# Antibody replacements at the surface of a four-helix bundle

The target was a four-helix bundle protein from the FCB group of bacteria: MTHKDLEVYKLSLDLVEEIYSLTKDFPSSENYGLTSQLRRAAVSLPSNIAEGSSRGSTKDFIRFLNIASGSLSEVETQLIIAERIGYVAFPDTLKNNINSIQKMLYRLKQALTKKIND

The starting binder was an antibody Fv: VH: QVQLQQSGPRLVRPSQTLSLTCAISGDSISNKKAGWSWIRQSPSRGLEWLGRTLKLGGWSNDYAVSVKSRITVNPDTSRNQFTLQLNSVTPEDTALYYCARNNPGSVGLGHELAYWGQGTLVTVSS VL: QSALTQPASVSGSPGQSITISCTGTSSEIEFNNFISWYQQHPDKAPKVLLYEVSKRPSGVSSRFSGSKSGNTASLTISGLQAEDQADYHCSSYTLFGGSVFGGGTKLTVL

Binder residues are labelled HC or LC for the heavy or light chain, and unlabelled residues belong to the target. Numbering runs sequentially along each chain, without an antibody scheme.

The largely helical site spanned two stretches of the target. One presented Glu7, Lys10, Leu11 and Asp14, mainly to the heavy chain. The other presented Lys103, Met104 and Arg107 to the light chain, whose Leu95 reached both stretches. All structures here, and all gains, losses and ties, are computational estimates rather than measurements.

## HC Gly108 to isoleucine, LC Leu95 to aspartate

Isoleucine in place of HC Gly108, with aspartate in place of LC Leu95, seemed to diminish predicted affinity severely. HC Gly108 had no steady target contact, while LC Leu95, in CDR-L3, lay against Arg107 and Leu108 and shared a backbone-to-backbone hydrogen bond with Glu7.

The variant could not be placed reliably on the target. Burying a charge may have been costly, as may crowding CDR-H3 at its glycine. The starting sequence remained the working design.

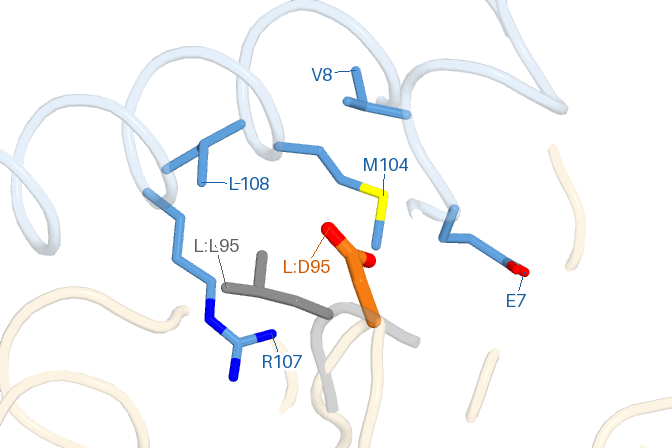
Aspartate (orange) in place of LC Leu95 (gray), laid onto the earlier design's pose, with target Glu7, Met104, Arg107 and Leu108 in blue. Here and below, any dashes link polar atoms that lie close in one sampled model; the text follows the consensus of the predictions, so the two can differ.

## HC Leu56 to isoleucine, LC Leu95 to phenylalanine

With isoleucine in place of HC Leu56 and phenylalanine in place of LC Leu95, the modelled complex was far less stable. HC Leu56, in CDR-H2, had rested against Lys10 and Asp14. No trustworthy pose emerged to show the new contacts, but both replacements were hydrophobic, which suggests a problem of shape. Neither was kept.

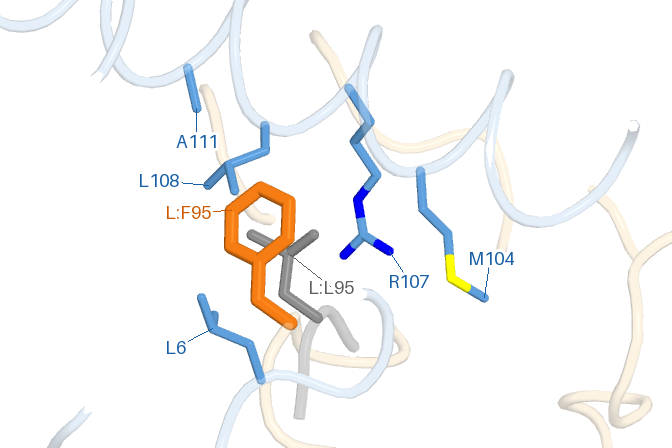
Phenylalanine in place of LC Leu95, with target Leu6, Met104, Arg107, Leu108 and Ala111.

## LC Glu28 to aspartate

Computationally, the binder carrying aspartate in place of LC Glu28 bound more favorably than the working design. The CDR-L1 glutamate had no lasting partner, and the aspartate only grazed Arg107, but nearby LC Asn32 gained a hydrogen bond to that arginine. Keeping the negative charge on a shorter side chain may have helped the loop settle around Arg107. This variant became the working design.

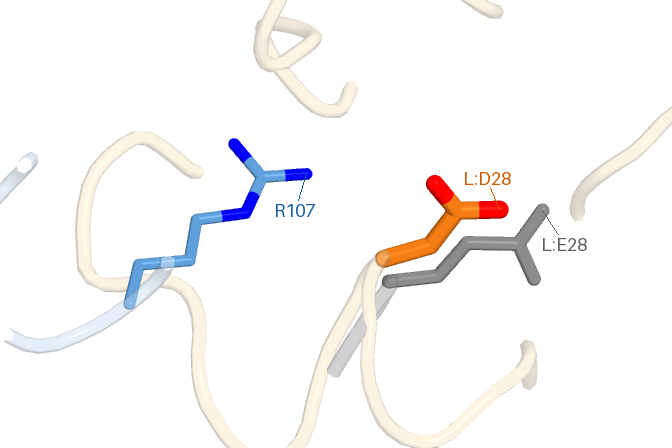
Aspartate in place of LC Glu28, with target Arg107.

## HC Ser106 to aspartate, LC Tyr93 to asparagine

Aspartate in place of HC Ser106, with asparagine in place of LC Tyr93, appeared to enhance predicted affinity greatly. The CDR-L3 tyrosine had leaned on Glu7 and Met104 and hydrogen-bonded to Glu7. Asparagine gave up those contacts, kept the backbone hydrogen bond to Arg107 and added another hydrogen bond to it.

Elsewhere, HC His111 gained a hydrogen bond to Glu7, HC Ser60 gained one to Lys10, and LC Phe31 met Arg107. HC Arg52 no longer sat near the like charge of Lys10, though LC Leu95 lost touch with Leu108. The interface may have resettled with better polar pairing. HC position 106 made no steady contact with either side chain, but its contribution could not be separated out. Both replacements were carried forward.

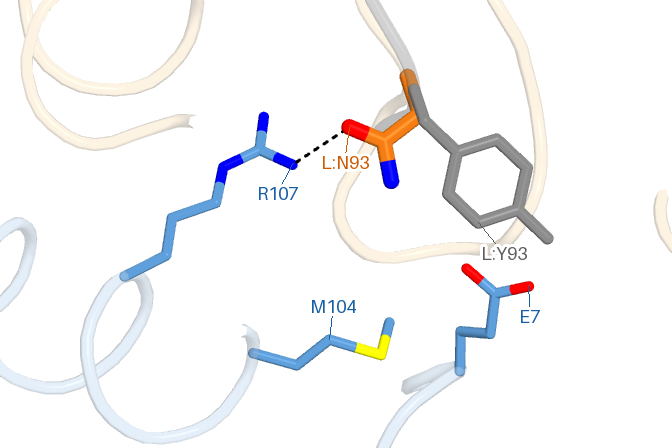
Asparagine in place of LC Tyr93, with target Glu7, Met104 and Arg107.

## LC Asp28 to threonine, LC Phe96 to isoleucine

With threonine in place of LC Asp28 and isoleucine in place of LC Phe96, the complex was predicted to be much less stable. In the working design, LC Asp28 now formed a salt bridge with Arg107, which neutral threonine could not supply. LC Phe96 had covered Met1, Asp5 and Leu6, whereas the smaller isoleucine reached only Asp5. LC Phe31 also lost its hold on Arg107 and Ala111. Either replacement could have been responsible, and both were dropped.

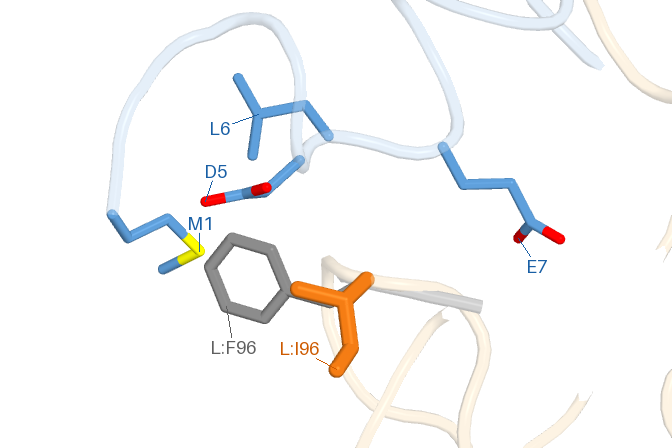
Isoleucine in place of LC Phe96, with target Met1, Asp5, Leu6 and Glu7.

## HC Leu56 and LC Leu95 to isoleucine

In the calculations, the binder with isoleucine in place of both HC Leu56 and LC Leu95 bound far less favorably than the working design. HC Ile56 kept Lys10 and Leu11 but lost Asp14. LC Ile95 preserved the contacts with Glu7 and Arg107 and added Leu6.

These modest changes do not readily explain so large a loss. Isoleucine branches closer to the backbone than leucine, which may have strained either loop. Both leucines stayed.

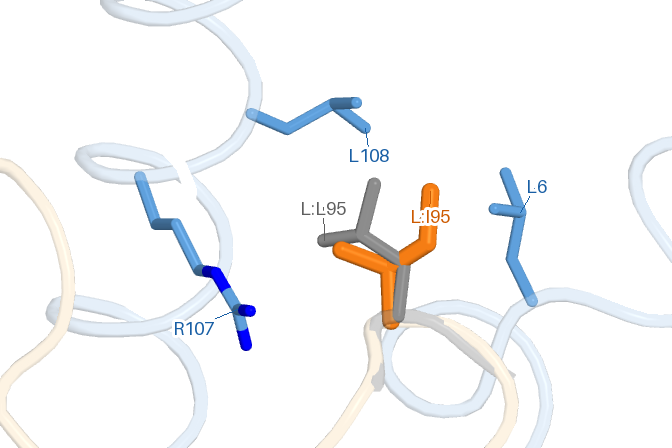
Isoleucine in place of LC Leu95, with target Leu6, Arg107 and Leu108.

## HC Leu109 to valine, LC Ser27 to tyrosine

Valine in place of HC Leu109, with tyrosine in place of LC Ser27, seemed to lower computed affinity. The CDR-H3 leucine had nestled against Leu11, while the shorter valine only brushed Leu11 and Glu7. The tyrosine kept the backbone hydrogen bond to Arg107 and lay against Arg107 and Ala111, but LC Asp28 lost its salt bridge. The added packing apparently did not cover these losses, and the working design was unchanged.

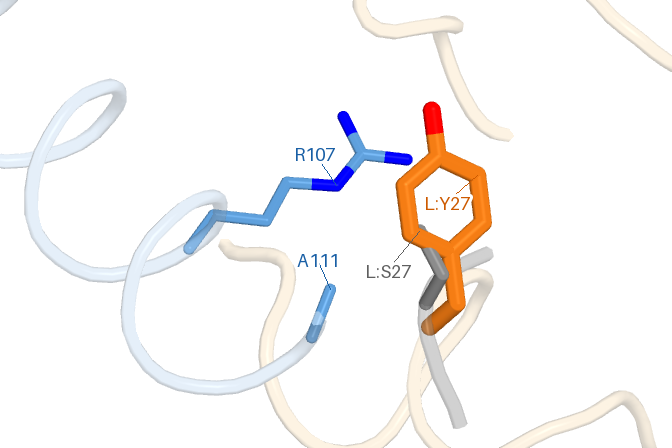
Tyrosine in place of LC Ser27, with target Arg107 and Ala111.

## HC Lys33 to tyrosine, LC Asn33 to aspartate

With tyrosine in place of HC Lys33 and aspartate in place of LC Asn33, the modelled complex was more stable. LC Asn33 already sat against Lys103, and the similarly sized aspartate kept that fit while adding a salt bridge.

In CDR-H1, the tyrosine traded a faint contact with Thr93 for faint ones with Glu18 and Asn97. Neighboring HC Lys32 gained salt bridges to Asp14 and Glu18, and HC Leu109 gained a backbone hydrogen bond to Asn97. Better charge pairing plausibly explains the gain, and both replacements entered the working design.

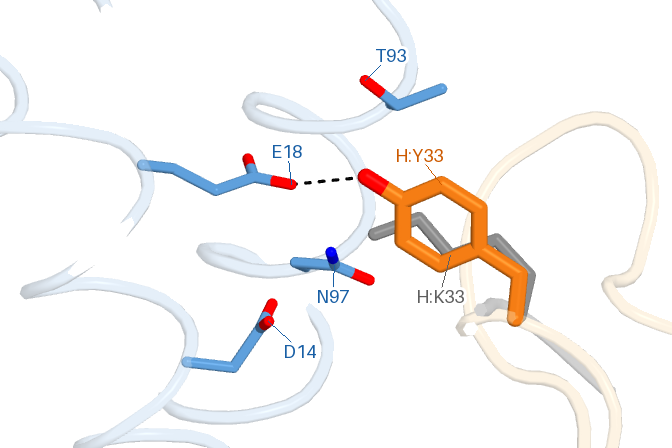
Tyrosine in place of HC Lys33, with target Asp14, Glu18, Thr93 and Asn97.

## HC Ser60 to alanine

Computationally, the binder carrying alanine in place of HC Ser60 bound comparably to the working design. Removing the hydroxyl reduced a hydrogen bond with Lys10 to a glancing contact, and the bond between HC Leu109 and Asn97 also disappeared. Those bonds may have offered little over hydrogen bonding to water. Serine was retained.

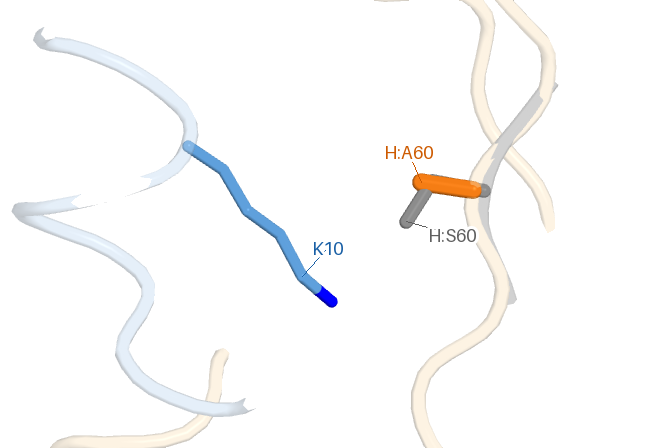
Alanine in place of HC Ser60, with target Lys10.

## LC Ser27 to aspartate

Aspartate in place of LC Ser27 seemed to leave predicted affinity intact. It preserved the backbone hydrogen bond to Arg107 and added a salt bridge, but LC Asp28 lost its own bridge to that arginine, and LC Ser26 parted from Lys114. One acid had apparently just taken over from another. The replacement was not adopted.

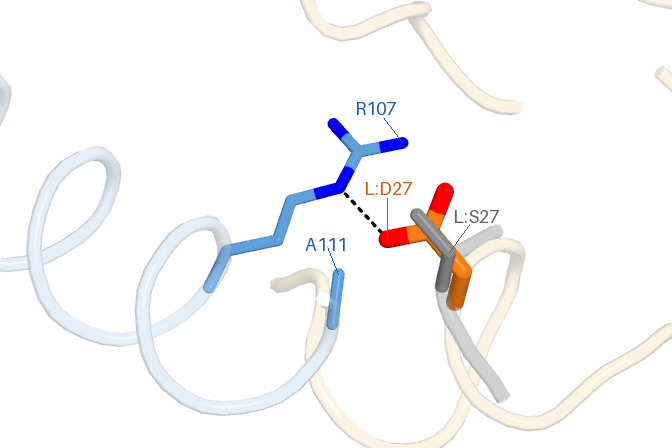
Aspartate in place of LC Ser27, with target Arg107 and Ala111.

## LC Ser27 to valine, LC Phe31 to glutamate

With valine in place of LC Ser27 and glutamate in place of LC Phe31, the computed complex was less stable. Valine maintained the backbone bond to Arg107 and reached Ala111. The phenylalanine ring had stretched across Arg107, Gln110, Ala111 and Lys114, while glutamate met only Tyr106 and Gln110. HC Leu109 also lost Leu11 and Asn97. Losing the broad aromatic surface is a plausible cause, though it was not tested alone. The variant was set aside.

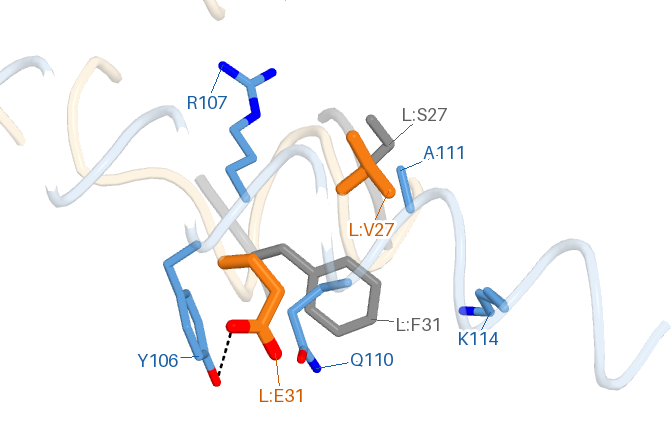
Glutamate in place of LC Phe31 and valine in place of LC Ser27, with target Tyr106, Arg107, Gln110, Ala111 and Lys114.

## HC Tyr33 to alanine

The binder carrying alanine in place of HC Tyr33 was predicted to bind about as well as the working design. The ring's marginal contacts vanished, along with the HC Lys32 bridge to Glu18 and the HC Leu109 bond to Asn97. Tolerance of these losses suggests that the earlier paired gain owed more to LC Asp33 than to the ring, although removing HC Lys33 may also have helped. Tyrosine stayed.

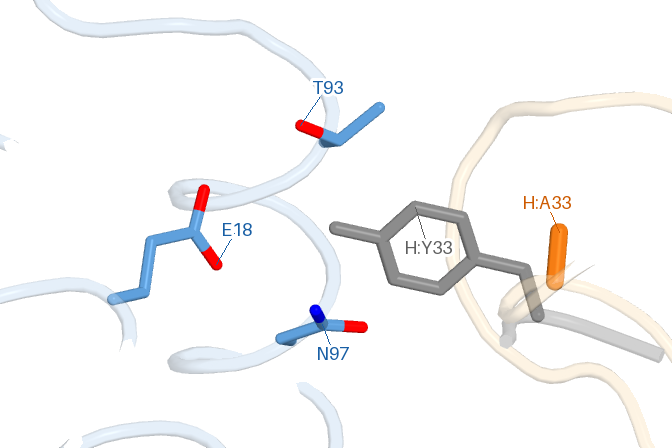
Alanine in place of HC Tyr33, with target Glu18, Thr93 and Asn97.

## LC Gly97 to threonine

Threonine in place of LC Gly97 appeared to reduce modelled affinity sharply. The CDR-L3 glycine had only skimmed Glu7, and threonine made no steady contact. Farther away, LC Phe31 lost Ala111 and LC Phe34 lost Met104. Glycine permits backbone angles and tight spaces that threonine does not, so a distorted CDR-L3 may have disturbed CDR-L1. Glycine was kept.

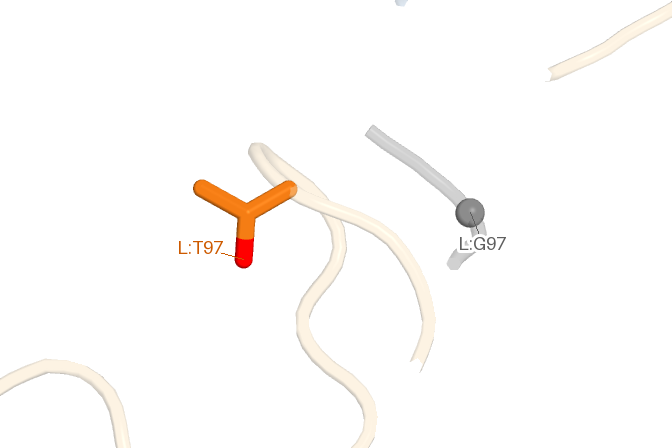
Threonine in place of LC Gly97, with the old binder laid onto the new pose and no target residue near enough to draw.

## HC Lys32 to arginine, HC Tyr33 to phenylalanine

With arginine in place of HC Lys32 and phenylalanine in place of HC Tyr33, the predicted complex was about equally stable. Arginine reproduced the salt bridges to Asp14 and Glu18, and phenylalanine settled against Asn97, which tyrosine had scarcely reached. Conserving both the charge and the ring probably explains the tie. Neither replacement was carried forward.

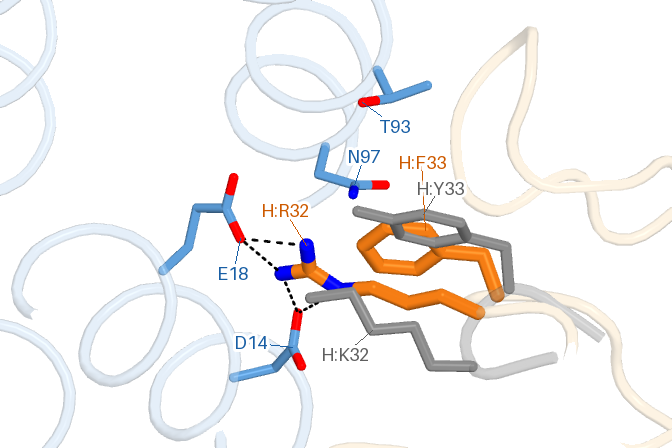
Arginine in place of HC Lys32 and phenylalanine in place of HC Tyr33, with target Asp14, Glu18, Thr93 and Asn97.

## The final design

The best design overall differed from the start by HC Tyr33, HC Asp106, LC Asp28, LC Asp33 and LC Asn93. It was predicted to bind far better than the start, with a confidently modelled interface.

Its sequence was: VH: QVQLQQSGPRLVRPSQTLSLTCAISGDSISNKYAGWSWIRQSPSRGLEWLGRTLKLGGWSNDYAVSVKSRITVNPDTSRNQFTLQLNSVTPEDTALYYCARNNPGDVGLGHELAYWGQGTLVTVSS VL: QSALTQPASVSGSPGQSITISCTGTSSDIEFNDFISWYQQHPDKAPKVLLYEVSKRPSGVSSRFSGSKSGNTASLTISGLQAEDQADYHCSSNTLFGGSVFGGGTKLTVL

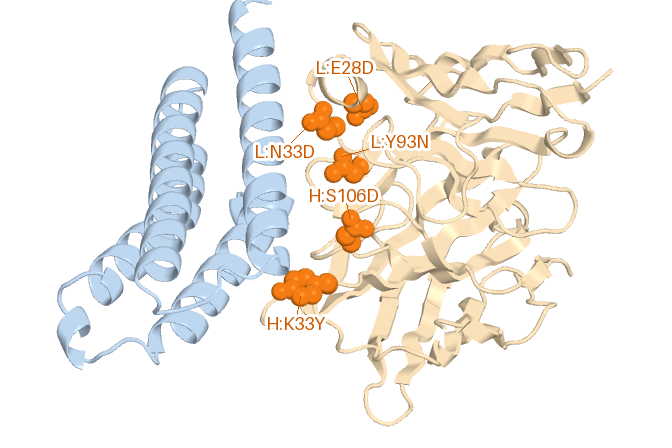
The final complex, with the target pale blue, the binder pale orange and side chains that differ from the start as orange spheres.

## What this target wants from a binder

The predictions favored short polar and acidic side chains around the target's basic residues. Arg107 was the hub, engaged by LC Asp28, LC Asn32, LC Asn93 and a backbone bond with LC Ser27, while Lys103 paired with LC Asp33 and LC Glu52. Along the other stretch, HC Arg52 and HC His111 met Glu7, HC Asp62 met Lys10, and either lysine or arginine at HC position 32 served Asp14 and Glu18.

For packing, the favored designs kept phenylalanines at LC positions 31, 34 and 96, and leucines at LC 95, HC 56 and HC 109. Evidence for these came from contacts and paired replacements, so their individual weights remain uncertain. HC positions 33 and 60 tolerated alanine.

The predictions argued against adding bulk at LC Gly97, and more tentatively against swapping the interface leucines for beta-branched residues or giving up the light-chain phenylalanines. A second acid beside LC Asp28 brought no predicted benefit, so a new contact with Arg107 is best weighed against the one it displaces.